The target is a DUF1934 domain-containing protein from Fusobacterium: MRINLILESRELGGEPDIKAVPAIKKIGENSISYKFIDDFGKTSIEIFKNSAIISREGTAKCSMILKKGINTPFDYVTEYINTSFDLFTKEFDISEGGFKAVYVMYQNGELINEINLSVYEK

The starting binder is a nanobody, numbered sequentially along its chain: QVQLVESGGGLVRTGGSLRLSCAASGSTSLIVGFKWYRQAPGLQREWIATIYSNGDTEYASSVEGRFTGSRENEETVYLYLNNLEPEDTAVYYCEVETISLFFDYWGQGTQVTVSS

Folding the sequences together gives this model.
């Protein structure tokens, strides 16, 4: 099913970045999936009750797992770069057409950034 | 969020050289790479070079051997344009890729004009 997906990301203390992408929605038994293509390549967002998985393949390969109250590894891999972070998801709230999450990124035990992410249909 | 400023463009004769620069500010600790594009009047934007955070570079075949990218530091890259031809006339843009996913950031471009 073709829809317009709104992606909104805000760093702590910053202004939000917002964009809209045309996406393919699929409704699974226990999840909702969105897939789209942009200048970064192919992106898949799978949304569950208390978690989401954001996967990208293109110039960079990565998979971000946001699971409320859980530390998850995040690897960012390109042809020349392979780096990793630890994520901690402070808040995760699903909706009928998306989710909102607040997560923090750590590298080597040091806080790098805190992100408010919103994904929703329009 | 990342802000980008390109500079170093100008008017140059065929066979000449220019150095373009791209300076980033804002959330620069998350930058994984810089890309150079150009757009000639009436044409689509064309990728020409990528400068990765580890210093490695990649070029489009149309400019390979004439253009050289280099990294000054984590926030600044250069593109050396050598043996310029009138067909290289375009607005040159810098783009960054960050780890924050979904969003790319672009500068406003710098004009390069190559006269006969």
């Amino acid at each position: 099913m073709r829809i317009n997906l709104i992606l909104e990301s805000r760093e702590l203390g910053g202004e939000p970045d917002i964009k809209a992408v045309p996406a393919i929605k699929k409704i699974g038994e226990n999840s909702i999936s969105y897939k789209f293509i942009d200048d970064f390549g192919k992106t898949s967002i799978e949304i569950f009750k208390n978690s989401a998985i954001i996967s990208r393949e293109g110039t960079a390969k990565c998979s971000m797992i946001l699971k409320k109250g859980i530390n998850t590894p995040f690897d960012y891999v390109t042809e020349y770069i392979n780096t990793s972070f630890d994520l901690f998801t402070k808040e995760f709230d699903i909706s009928e057409g998306g989710f909102k999450a607040v997560y923090v990124m750590y590298q080597n035990g040091e806080l790098i950034n805190e992100i408010n992410l919103s994904v929703y249909e329009k | 969020q990342v802000q980008l400023v390109e500079s170093g463009g100008g008017l140059v004769r065929t066979g000449g050289s220019l150095r373009l620069s791209c300076a980033a500010s804002g959330s620069t600790s998350l930058i994984v790479g810089f890309k150079w594009y150009r757009q000639a009047p009436g044409l689509q934007r064309e990728w020409i070079a990528t400068i990765y955070s580890n210093g490695d570079t990649e070029y489009a075949s149309s400019v390979e051997g004439r253009f050289t990218g280099s990294r000054e530091n984590e926030e600044t890259v250069y593109l050396y344009l050598n043996n310029l031809e009138p067909e290289d006339t375009a607005v040159y843009y810098c783009e960054v890729e960050t780890i924050s996913l979904f969003f790319d950031y672009w500068g406003q471009g710098t004009q390069v004009t190559v006269s006969s």

Every structure and binding outcome here is a computed prediction, not a measurement.

The first mutant is Y52W+L101P. In the binder's CDR2 loop, Y52 rests against target Y80 and I81, while L101 in CDR3 meets target I54, C62 and M64. If the binder takes both substitutions, its complex is predicted to form about as readily, so the starting design remains the current lead. W52 trades Y80 for T78 and P101 gives up C62, leaving both on much the same surfaces.

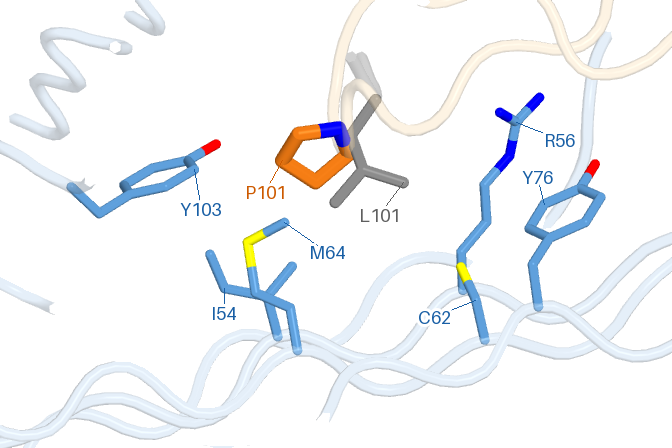
L101P near target I54, C62 and M64, with the old side chain gray, the new one orange and target residues blue. Only one of the repeated predictions is pictured each time, with dashes for its possible hydrogen bonds; the text follows the consensus of the predictions, so the two can differ.

L30A+Y52W pairs the same tryptophan with a trim of CDR1's L30, which only grazes target I112 and N113. With this pair, the modelled complex seems more tightly bound, and the mutant becomes the current lead. A30 stays peripheral, while W52 spans target T78, Y80 and I81. The broader ring may cover this patch better, though either substitution could be responsible.

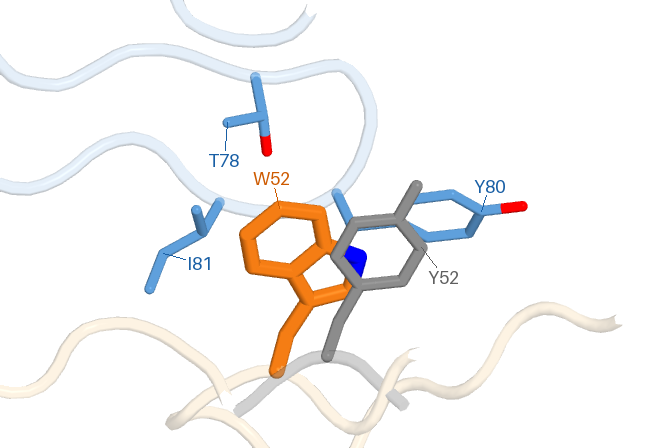
Y52W beside target T78, Y80 and I81.

Next comes L101P+D104S, in CDR3. L101 now touches target I54, M64 and F74, its backbone hydrogen-bonding to R56, and D104 leans on target F40. The result is a tighter predicted binder and takes over as the current lead. P101 keeps I54 and M64, S104 keeps F40, and binder F102 reaches target V119. Proline brought no net gain in its earlier pairing, so shedding a charge beside an aromatic ring may matter here.

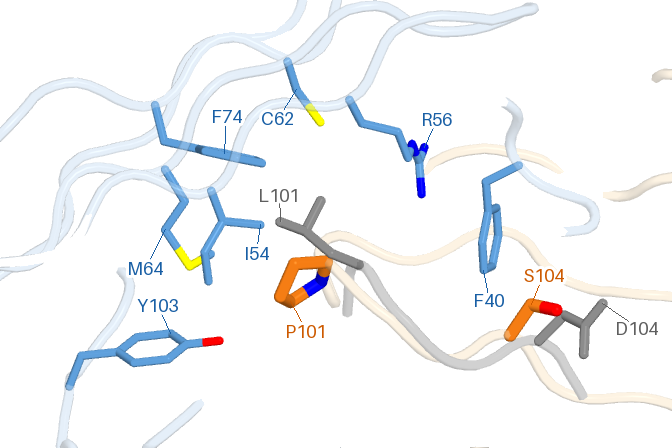
L101P+D104S among target F40, I54 and M64.

T57W+F102N changes T57, which skims target Y80, and F102, which nestles among target L7, F36, I45, I54, L117 and V119. After these substitutions, the complex is expected to form far less readily. The binder cannot be placed reliably, plausibly because a small polar amide is a poor filling for a hydrophobic pocket.

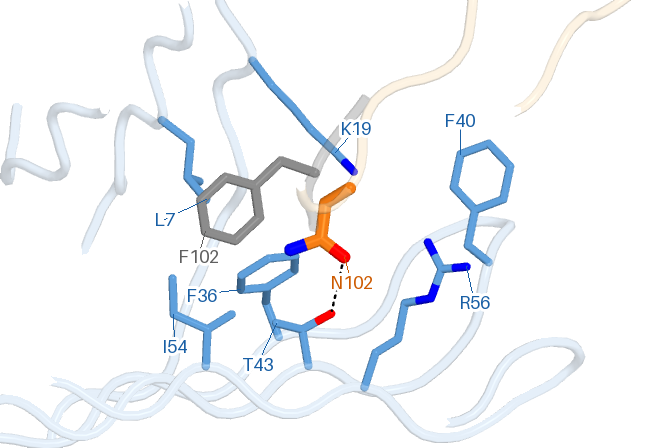
F102N with target L7, F36 and I54.

A30S+W52Y alters A30, on the fringe of target I112 and N113, and W52, which now covers target T59, T78, Y80 and I81. With both changes, the predicted complex seems far more loosely bound. S30 stays peripheral and Y52 loses T59. That fits a preference for tryptophan, but so small a change hardly explains the size of the drop.

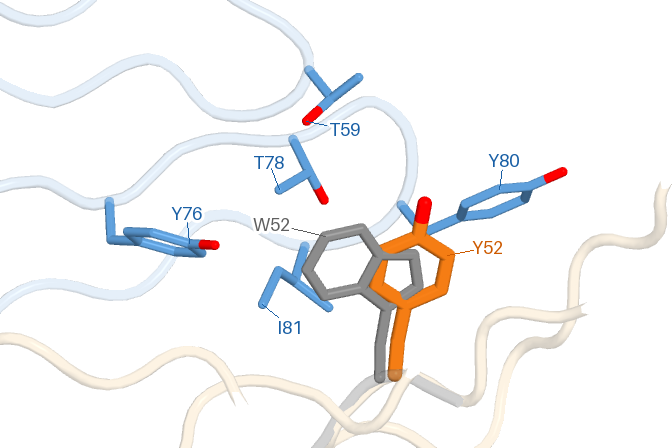
W52Y beside target T59, T78, Y80 and I81.

In E58N+Y105F, the outgoing E58 lies against target Y80, and Y105 both touches and hydrogen-bonds to target D17. This mutant is a looser predicted binder than the current lead. Both new residues keep their neighbors, but phenylalanine lacks the hydroxyl that bonded to D17, a likely cost. Binder Q1 also loses its hydrogen bond to the backbone of target E15.

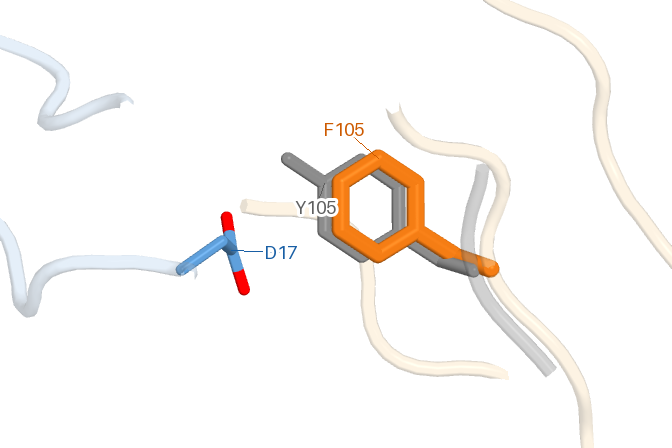
Y105F next to target D17.

A30F+F103N enlarges the peripheral A30 and replaces CDR3's F103, which lies across target L7, S9, D17, I18 and K19. If the binder changes this way, its complex is predicted to form far less readily. F30 finds target F85, but N103 merely brushes target F40. The new CDR1 contact probably cannot make up for a ring covering the target's strands.

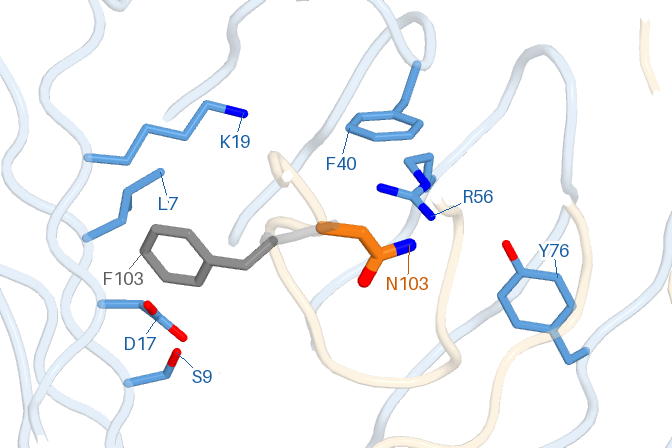
F103N with target L7, S9, D17, K19 and F40.

K35R+F103D replaces that same ring along with K35, which hardly reaches target T59. With these substitutions, the computed complex seems much more loosely bound. R35 meets target F40, while D103 loses the ring's contacts and sits near target D17, likely adding charge repulsion to lost packing.

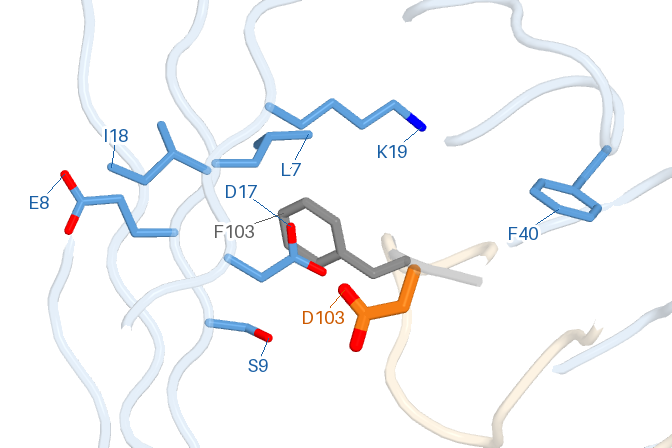
F103D near target S9, D17 and K19.

F102L+F103A shrinks both the pocket-filling F102 and the strand-covering F103 while keeping them nonpolar. The resulting binder is predicted to be far looser than the current lead. L102 stays in the pocket but misses target F36 and V119, A103 makes only glancing contact, and binder Y105 loses its hydrogen bond to target D17. Size and shape appear to matter alongside hydrophobicity.

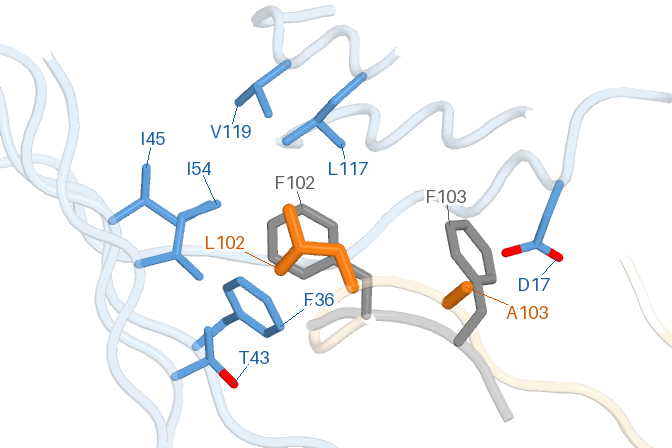
F102L+F103A among target D17, F36, I45, I54, L117 and V119.

T57L+F102D returns to T57, at the edge of target Y80, and to F102 in its pocket. With the binder so altered, the complex is expected to form far less readily. No dependable binding arrangement emerges, plausibly because burying a carboxylate among oily side chains is costly.

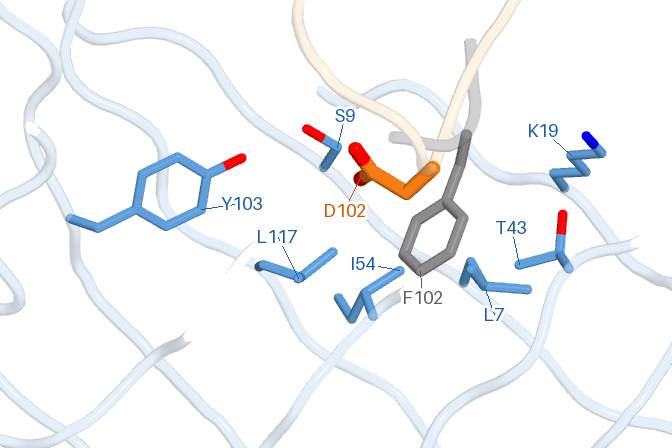
F102D with target L7, I54 and L117.

S27A+S29V sits in CDR1, where S27 hydrogen-bonds to target E11 and S29 touches target I112. With this pair, the modelled complex seems far more loosely bound. A27 has no stable partner, and V29 shifts to target N113. Losing the serine's bond may hurt, but binder T28 picks up a bond to E11, so the contacts explain the drop only partly.

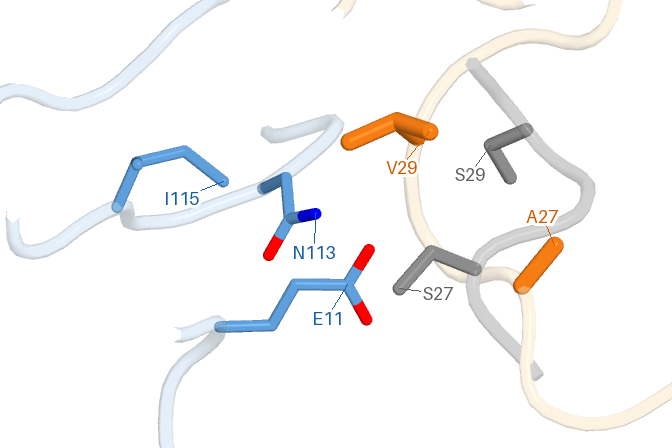
S27A+S29V near target E11, N113 and I115, with the old binder laid onto the new pose.

Next is V32S+D56F. V32 in CDR1 rests on target Y76, and D56 in CDR2 on target Y80. The mutant is a much looser predicted binder than the current lead. S32 adds a hydrogen bond to Y76 and F56 keeps Y80, but binder I99 and P101 lose target M105 and I54, respectively. A new polar bond may not repay disturbed hydrophobic packing.

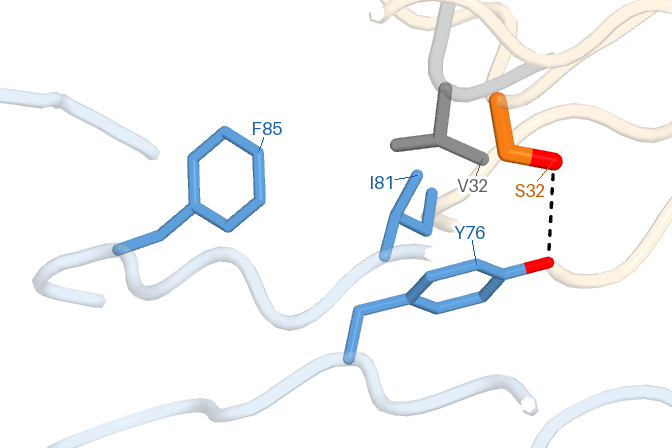
V32S beside target Y76, I81 and F85.

S29R+G33A changes S29, against target I112, and G33, which has no lasting target contact. If the binder takes both, its complex is predicted to form more readily, and this mutant becomes the current lead. R29 keeps I112 while adding a salt bridge to target E110 and a hydrogen bond to the backbone of target L111. Arginine's reach and charge are a plausible explanation, though A33, still without a steady partner, could help shape the loop.

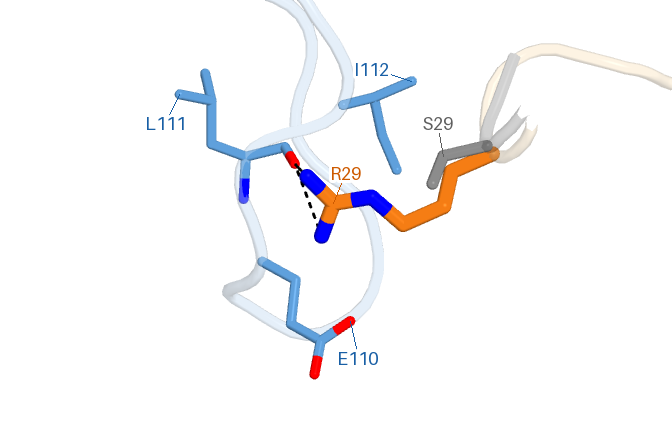
S29R alongside target E110, L111 and I112.

S53G+I99F involves S53, which grazes target I81, and CDR3's I99, which sits against target F74, F85 and M105. With these changes, the computed complex seems more loosely bound. G53 makes no stable contact, and F99 exchanges F74 for target Y76 and T83. The ring may fit less well, or glycine may loosen CDR2; the contacts do not settle it.

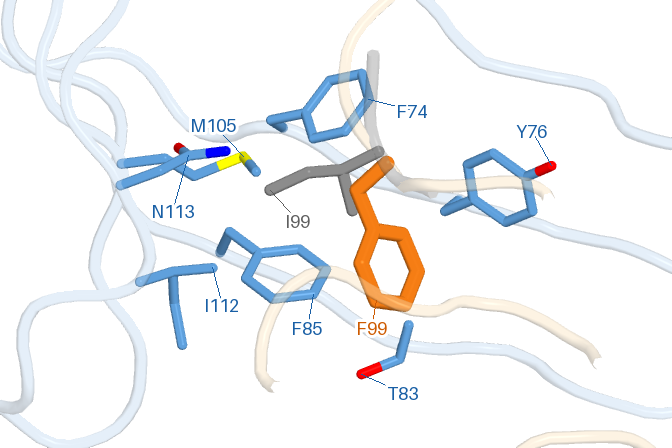
I99F among target F74, Y76, T83, F85 and M105.

F103M+Y105W replaces the strand-covering F103 and Y105, the hydrogen-bond partner of target D17. The resulting binder is predicted to be looser than the current lead. M103 touches only target S9 and R10, and W105 just skims target E11. Both leave D17, suggesting that hydrophobic bulk alone cannot reproduce the original fit.

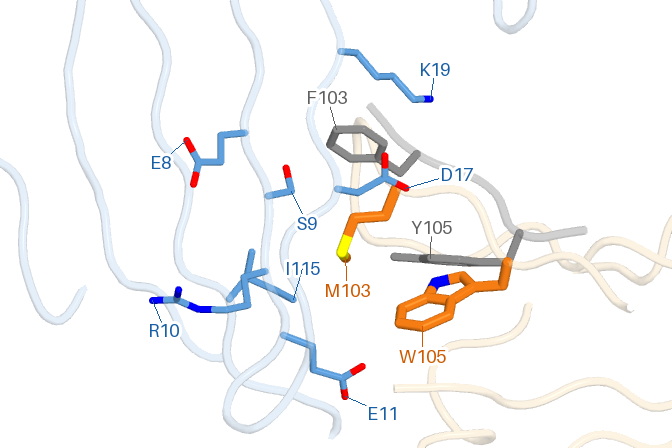
F103M+Y105W near target S9, R10, E11 and D17.

S53A+T57A trims CDR2 residues that only brush target I81 and Y80, respectively. After these substitutions, the complex is expected to form about as readily, and the current lead stays. A53 still grazes I81, while A57 has no steady contact, so neither hydroxyl appears important.

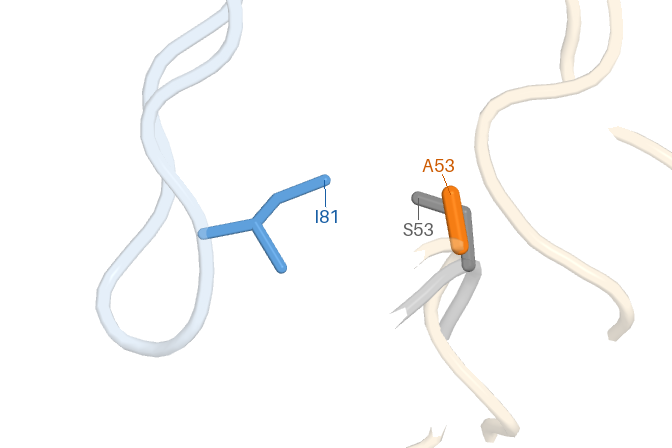
S53A next to target I81.

W52Q+D56L replaces W52, spread over target T59, T78, Y80 and I81, and D56, which also meets Y80. With this pair, the modelled complex seems more loosely bound. L56 keeps Y80, but Q52 retains only I81, and binder N54 loses its hydrogen bond to the Y80 backbone. Glutamine probably offers too little surface for this patch.

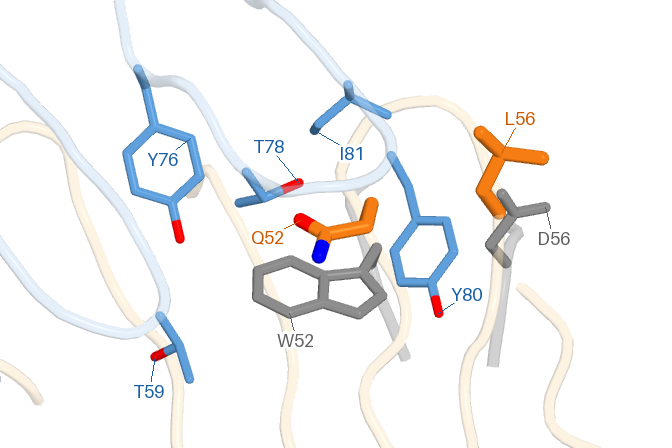
W52Q+D56L beside target T59, T78, Y80 and I81.

The best design overall carries S29R+L30A+G33A+Y52W+L101P+D104S and is predicted to bind far better than the starting nanobody: QVQLVESGGGLVRTGGSLRLSCAASGSTRAIVAFKWYRQAPGLQREWIATIWSNGDTEYASSVEGRFTGSRENEETVYLYLNNLEPEDTAVYYCEVETISPFFSYWGQGTQVTVSS

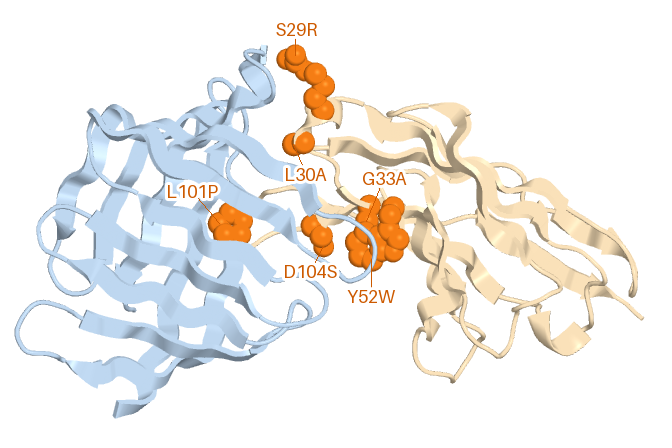
The whole final complex, with the target pale blue, the binder pale orange and side chains that differ from the start as orange spheres.

Because substitutions came in pairs, preferences at single positions are inferences. The predictions most clearly favor an aromatic core in the binder's CDR3: F102 filling the pocket around target F36, I45 and I54, and F103 lying across the strands at target S9 and D17. Around that core they favor compact nonpolar I99 and P101, a small neutral S104, and Y105 with its hydroxyl bonded to target D17.

In CDR2 they favor a broad tryptophan at 52 against target T78, Y80 and I81, while positions 53 and 57 tolerate alanine. In CDR1 they favor S27 bonding to target E11, a long, positive R29 reaching target E110, and nonpolar V32 against target Y76, with alanines at 30 and 33. They disfavor stripping the hydroxyls at binder positions 27 and 105 and, most consistently, replacing the rings at 102 and 103 with smaller, polar or acidic side chains.